Swapping side chains in a minibinder against bacterial transketolase

The target is bacterial transketolase: MKITESQKVAAAAWRIRRYALQMGEVQGQGYIGQALGYADVLATAFSHAMTYRPEDPEWEGRDRFLLSHGHYAIAYYAALLEAGIIPEAELETYGSDDSRLPMSGMATYTPGMEMSGGSLGQGLSIAVGMALGLRQKQSTAWVYNSMSDGELDEGSTWEAAMSAAHYGLSNLINLVDVNKQQADGDSRKILGFEPLQDKWAAFGWYVQRVDGNDLAAVMAAFDNAKSYSGNQPRVILCDTLMGKGVPFLETRDKNHFIRVDADEWQKAIAMLDANKPEGVL

The starting minibinder is: MRFTEEEFEAAVRFAAELYEAARSGDEEAVDEVLEEMREHIPNRDANSLVIIGFVFLFYAADDDGTDDERVFRDAIRILEDLFRDFFFAR

The predicted pose of the binder on its target:
Amino acid sequence: MKITESQKVAAAAWRIRRYALQMGEVQGQGYIGQALGYADVLATAFSHAMTYRPEDPEWEGRDRFLLSHGHYAIAYYAALLEAGIIPEAELETYGSDDSRLPMSGMATYTPGMEMSGGSLGQGLSIAVGMALGLRQKQSTAWVYNSMSDGELDEGSTWEAAMSAAHYGLSNLINLVDVNKQQADGDSRKILGFEPLQDKWAAFGWYVQRVDGNDLAAVMAAFDNAKSYSGNQPRVILCDTLMGKGVPFLETRDKNHFIRVDADEWQKAIAMLDANKPEGVL
Amino acid sequence: MRFTEEEFEAAVRFAAELYEAARSGDEEAVDEVLEEMREHIPNRDANSLVIIGFVFLFYAADDDGTDDERVFRDAIRILEDLFRDFFFAR
Repeated sequence: MKITESQKVAAAAWRIRRYALQMGEVQGQGYIGQALGYADVLATAFSHAMTYRPEDPEWEGRDRFLLSHGHYAIAYYAALLEAGIIPEAELETYGSDDSRLPMSGMATYTPGMEMSGGSLGQGLSIAVGMALGLRQKQSTAWVYNSMSDGELDEGSTWEAAMSAAHYGLSNLINLVDVNKQQADGDSRKILGFEPLQDKWAAFGWYVQRVDGNDLAAVMAAFDNAKSYSGNQPRVILCDTLMGKGVPFLETRDKNHFIRVDADEWQKAIAMLDANKPEGVL
Repeated sequence: MRFTEEEFEAAVRFAAELYEAARSGDEEAVDEVLEEMREHIPNRDANSLVIIGFVFLFYAADDDGTDDERVFRDAIRILEDLFRDFFFAR
């Protein structure tokens, strides 16, 4: 039976959530709330939007995906497992000393990771440099940069945004995970982000804002970004729900780091499995 | 944007130095250039441009093992033109 593109992306999102929970259980921790919330965007990127070769992750013609929010490493590893870049058997090694899946994302250890995580959130600057370089080489590859809404406090983000627009980098798509729980536990970080659309538009970007947990909307946003004929760099502001897909985590007291107790990992996986999309395995 | 000629020259210089250090695989050399960059570019607006140029050089200077100094110098000249267009266009 033929499955639709939407069914393929939904299956990928479900598996990404499941992989993230499995890795979180291995170490008893991880940024699981963010991984669950962002899974729909990652699934769309890796199973719908991007061109790459799982068996040759260094292929020159590949689209680039940069993870600027390094604490999202577990979410990104789940996407690499889903994409087939990292074998599923390595999942159990998450966070161990010799793993290709260290708890901090490091490009030297992980196939398919374009830069090391944990640096000062310089991903958009790196993405601009890649987009300029690829244009100089007349490559048709896309550069995707992925960042958290917390990085919008960095002046370097806006300097990079300004230069991307100045150079007309139409091969650059910036993805912003907007989950409003970035400052939980620090009440002094009441950030006047809104209206984000107007800020990015004022910097010369082609802007879309979507419910990041509505797969049809996310898929359309990627399609629109790629088909837009103007020379502006593209940004997709993705509003996501931390804990999405696991009801008791969706409603849990949210902070930067949702706590999952030792006896809850298998419960979370079981709840996810009860809602397995049709056509999955 | 109001950059001095010295700031422009420093941005190109540090991008090139970062590229050479990173290409050599010498992590200590990379750390030394980063430390020097932080000490000599107090205007944080220029730090993003150094990183942009550094990454650009990895793509434009294309290291195929037979590259000569001309390919690297051409990439540097292109970077200078890009930065001059941005630094002094406004």

All structures and binding outcomes here are computed predictions, not laboratory measurements.

Should the binder swap L49N be considered a gain-of-binding variant? No, it is predicted to lose binding heavily. L49, on helix 3, only grazes target S163, yet with asparagine there the binder has no reliable docked position. That faint contact does not explain the loss; leucine may instead support the binder's own fold.

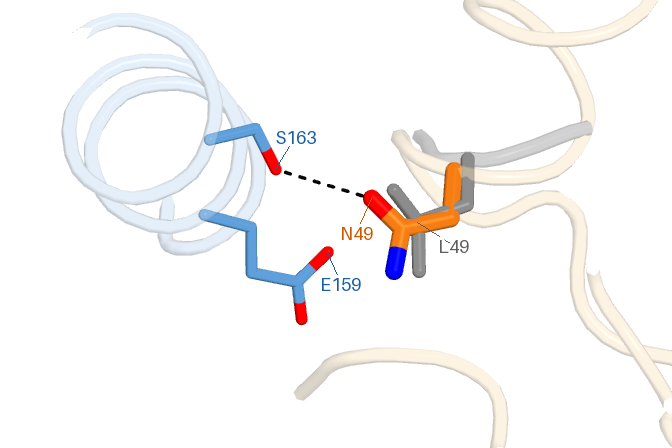
L49N near target E159 and S163, with the old side chain gray, the new one orange and target residues blue. Throughout, dashed lines are the polar contacts of just the one model drawn; the description keeps to bonds found in a majority of the models.

Does I51R+Y59F make the binder stick better to the target? No, it makes modelled binding far worse. On helix 3, I51 rests against target Q122, S125 and I126, while Y59 covers target M130, G133, L134 and K137. The variant cannot be placed with confidence. Either the added charge or the missing hydroxyl could be responsible.

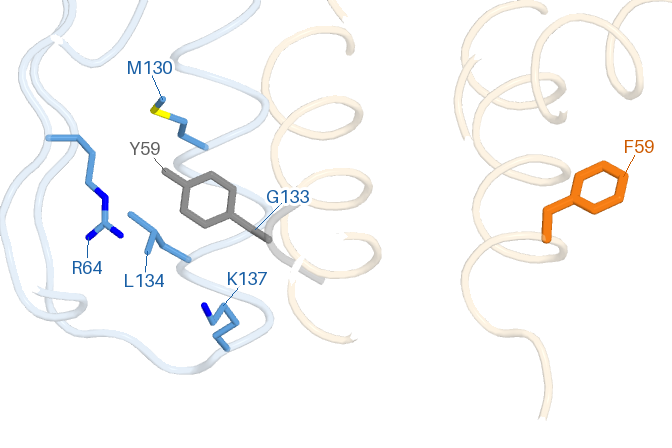
Y59F near target M130, G133, L134 and K137, with the variant overlaid on the earlier pose.

What would you expect if V30F were applied to the binder? Expect stronger binding, probably. V30, on helix 2, makes no lasting contact, whereas phenylalanine reaches target L120. The larger ring plausibly covers nonpolar surface that valine is too short to meet. This variant becomes the incumbent, the design that subsequent steps build on.

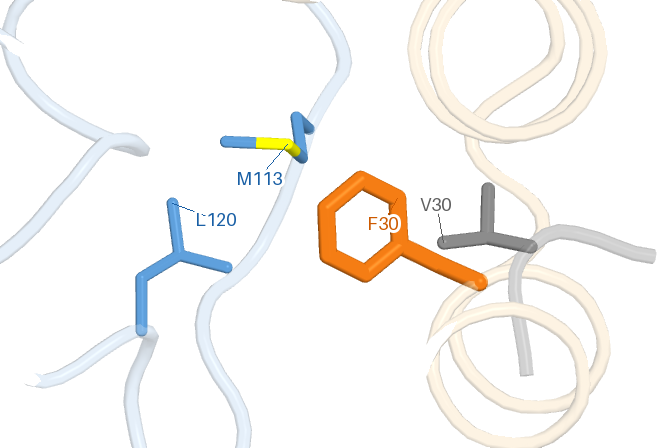
V30F beside target M113 and L120.

Does the F56Y variant retain less affinity than the incumbent? Yes, it is computed to retain far less. Both rings lie on helix 3 against target L132, G133 and Q136, so the contacts leave the drop unexplained. The added hydroxyl may be hard to accommodate in this particular setting.

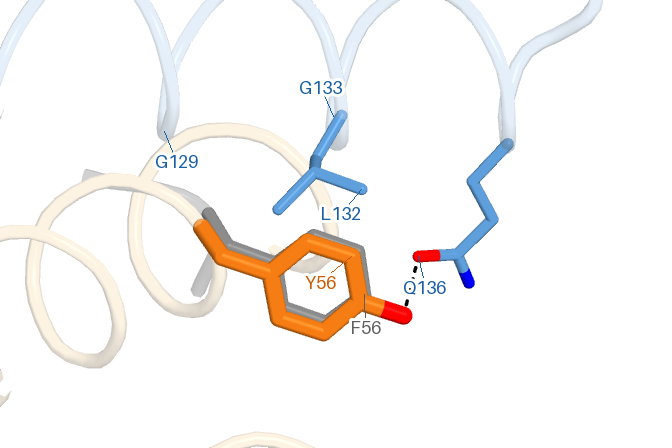
F56Y beside target G129, L132, G133 and Q136.

Is F30I+L34A+I52V+Y59F predicted to be the better binder here? No, it is predicted to be much worse. In the incumbent, F30 and L34 meet target L120, I52 meets target S125 and V128, and Y59 meets target M130, G133 and L134. Every swap trims a side chain, and no dependable binding arrangement emerges. Thinner packing across helices 2 and 3 is a likely cause, though no single swap can be blamed.

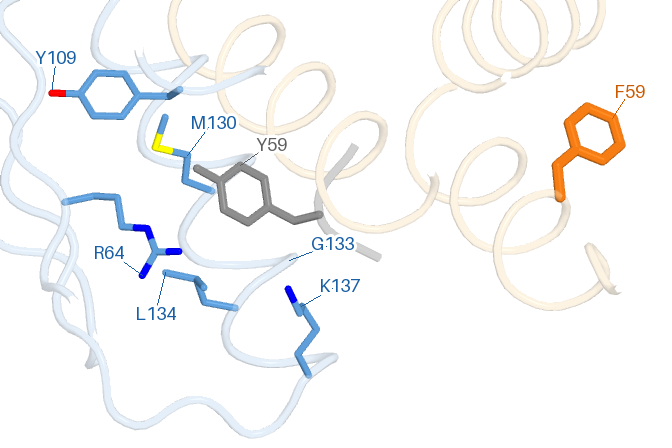
Y59F near target M130, G133 and L134, with the variant superimposed on the earlier pose.

Does E9R+S48N+V55A+F56Y count as a gain-of-binding variant? Yes, it gains predicted binding and becomes the incumbent. On helix 3, N48 keeps serine's hydrogen bond to target E159 and adds bonds to target S125 and the S156 backbone, as suits an amide that both donates and accepts. A55 still touches target I126 and G129 but gives up M130, Y56 keeps the same neighbours, and position 9 on helix 1 stays out of steady contact.

Elsewhere, binder R38 bonds to the backbone of target L120, and binder A60 meets target G133. Binder Y59 leaves target G133 and L134, and binder L82 loses its backbone bond to target Y167. F56Y is harmful alone, so its companions apparently offset or accommodate it.

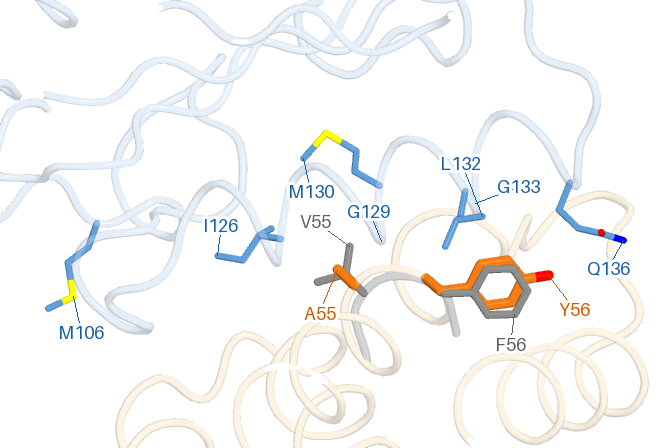
F56Y and V55A among target I126, G129, M130, L132, G133 and Q136.

Would D45T+I78L help the binder hold the target better? Yes, modelled binding improves greatly, and both swaps carry forward. On helix 3, D45 puts a negative charge close to target E159, whereas neutral threonine forms a hydrogen bond with it. On helix 4, L78 settles against target L132 and Y167, which isoleucine only brushes. Binder N48 also gains a bond to target Q122. Relieved repulsion and snugger packing may both contribute, but this step cannot separate them.

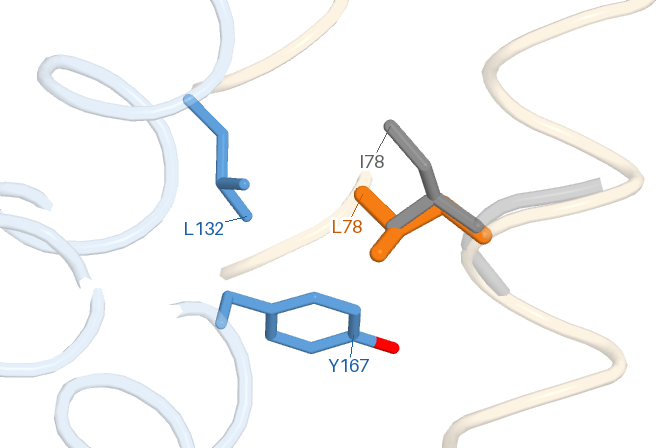
I78L beside target L132 and Y167.

What should you expect from L34F? Expect roughly unchanged binding, so the incumbent stays. Either side chain on helix 2 leans on target L120. Binder I51 picks up contact with target S125 while binder N48 loses its bond to target Q122, possibly an even trade.

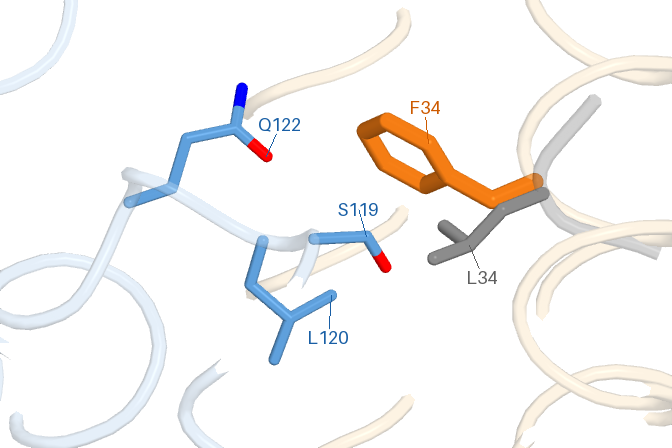
L34F near target S119, L120 and Q122.

Does D85N leave the binder with less affinity than the incumbent? No, predicted affinity is about the same, and the swap is not kept. D85, on helix 4, skims target H166, and asparagine skims both H166 and Y167. Binder D81 gains a hydrogen bond to target Y167 without evident benefit. The charge at this lightly engaged position seems to matter little.

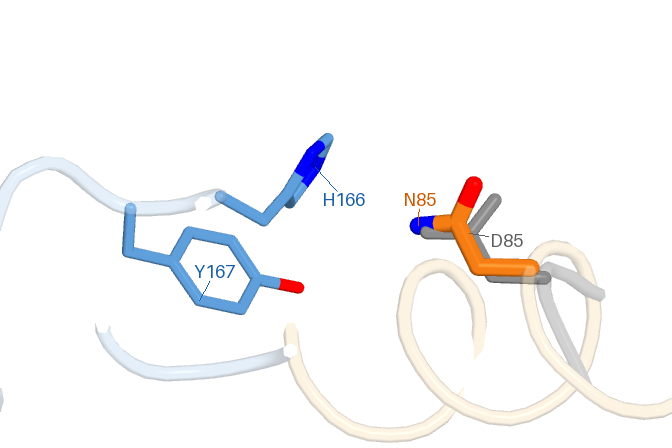
D85N beside target H166 and Y167.

Is L34F+F58Y predicted to bind better? No, it is predicted to be comparable, and the incumbent stands. Position 34 still meets target L120, and position 58 on helix 3 still meets target M115. The shifts at binder I51 and N48 repeat those of L34F alone, suggesting that the new hydroxyl is tolerated but adds little.

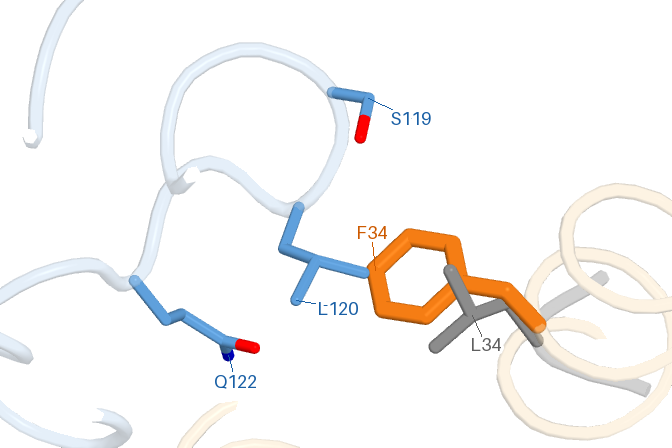
L34F, from L34F+F58Y, near target S119, L120 and Q122.

Should A60S be regarded as a gain-of-binding variant? No, its computed effect is neutral, and alanine stays. A60, on helix 3, touches target G133 and Q136, while serine keeps only G133. Binder Y59 also loses a backbone hydrogen bond to target K137, so neither lost contact appears essential.

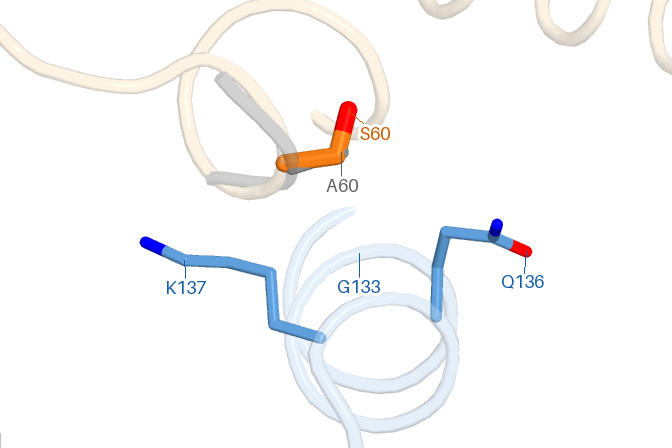
A60S beside target G133, Q136 and K137.

Does F30W+A55L+D63E+L82E make the binder stick better? No, predicted binding is much worse, and the binder docks differently. Position 30 moves from target L120 to Q122 and I126, and position 55 from target I126 and G129 to L132. Loop residue 63 leaves the like-charged target E60, but E82 loses leucine's contact with target Y167. Extra bulk or a charge at a nonpolar contact could displace the binder, though the swaps are not isolated.

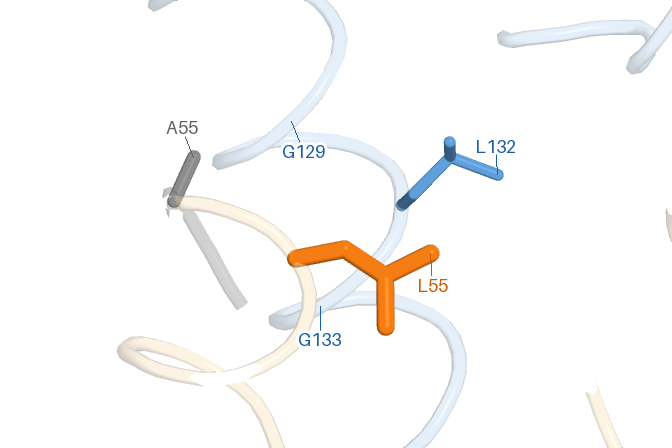
A55L near target G129, L132 and G133, with the old binder overlaid on the new pose.

What would you expect if the binder carried I52N? Expect much weaker binding. I52, on helix 3, sits firmly against target S125 and V128, whereas asparagine only brushes these and target G129 and S163. Binder I51 gains contact with target S125, but binder N48 loses its bond to the target S156 backbone. A polar amide probably substitutes poorly for close nonpolar packing.

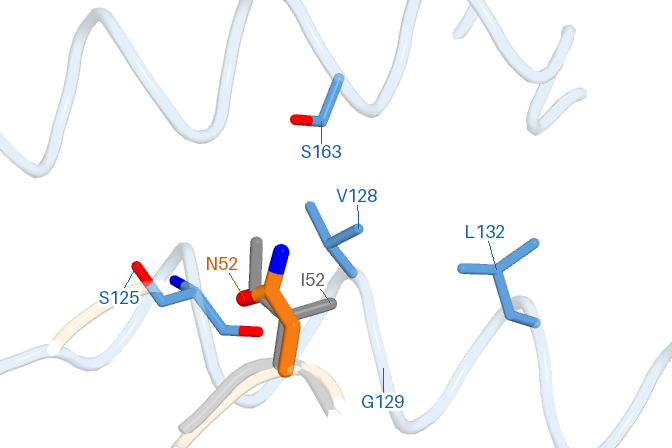
I52N among target S125, V128, G129 and S163.

Does I52F+F86W retain less affinity than the incumbent? Yes, far less in the model. F52 keeps target V128 but trades S125 for G129 and L132. On helix 4, W86 keeps target E159 but trades M162 for S163, and binder E27 gains contact with target Y109. The bigger side chains may fit poorly, though either could account for the loss.

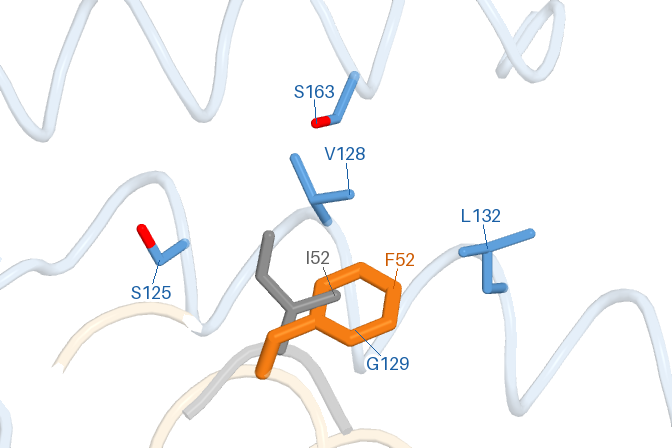
I52F among target S125, V128, G129 and L132.

The best design overall carries E9R+V30F+D45T+S48N+V55A+F56Y+I78L and is predicted to bind far better than the start: MRFTEEEFRAAVRFAAELYEAARSGDEEAFDEVLEEMREHIPNRTANNLVIIGFAYLFYAADDDGTDDERVFRDAIRLLEDLFRDFFFAR

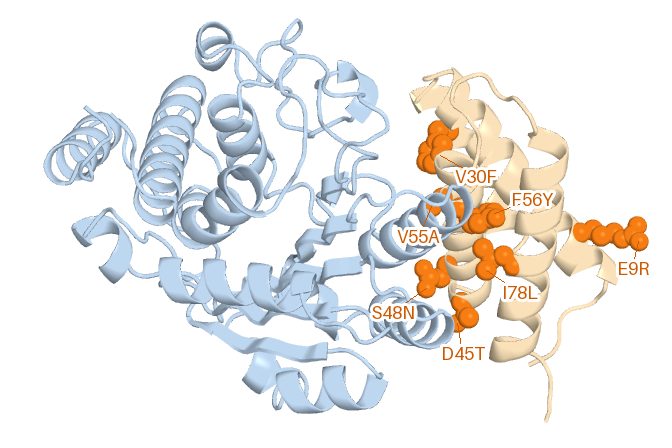
The final complex, with the target pale blue, the binder pale orange and side chains changed from the start as orange spheres.

The predictions favor an interface centred on binder helix 3. Its polar end pairs neutral T45 with target E159, and the N48 amide with target Q122, S125, S156 and E159. Further along, nonpolar I52 fits target S125 and V128, small A55 faces target I126 and G129, and aromatic Y56, F58 and Y59 cover target L132, M115 and M130. On the flanks, the predictions favor a phenylalanine at 30 reaching target L120, and leucines at 78 and 82 against target Y167. Of the retained swaps, only V30F shows its benefit alone.

They disfavor asparagine in place of binder L49 or I52, and F56Y without its companions. Grouped swaps also suggest, less certainly, avoiding an acid at 45, charges at 51 or 82, extra bulk at 52 or 55, and trimming several packing residues at once.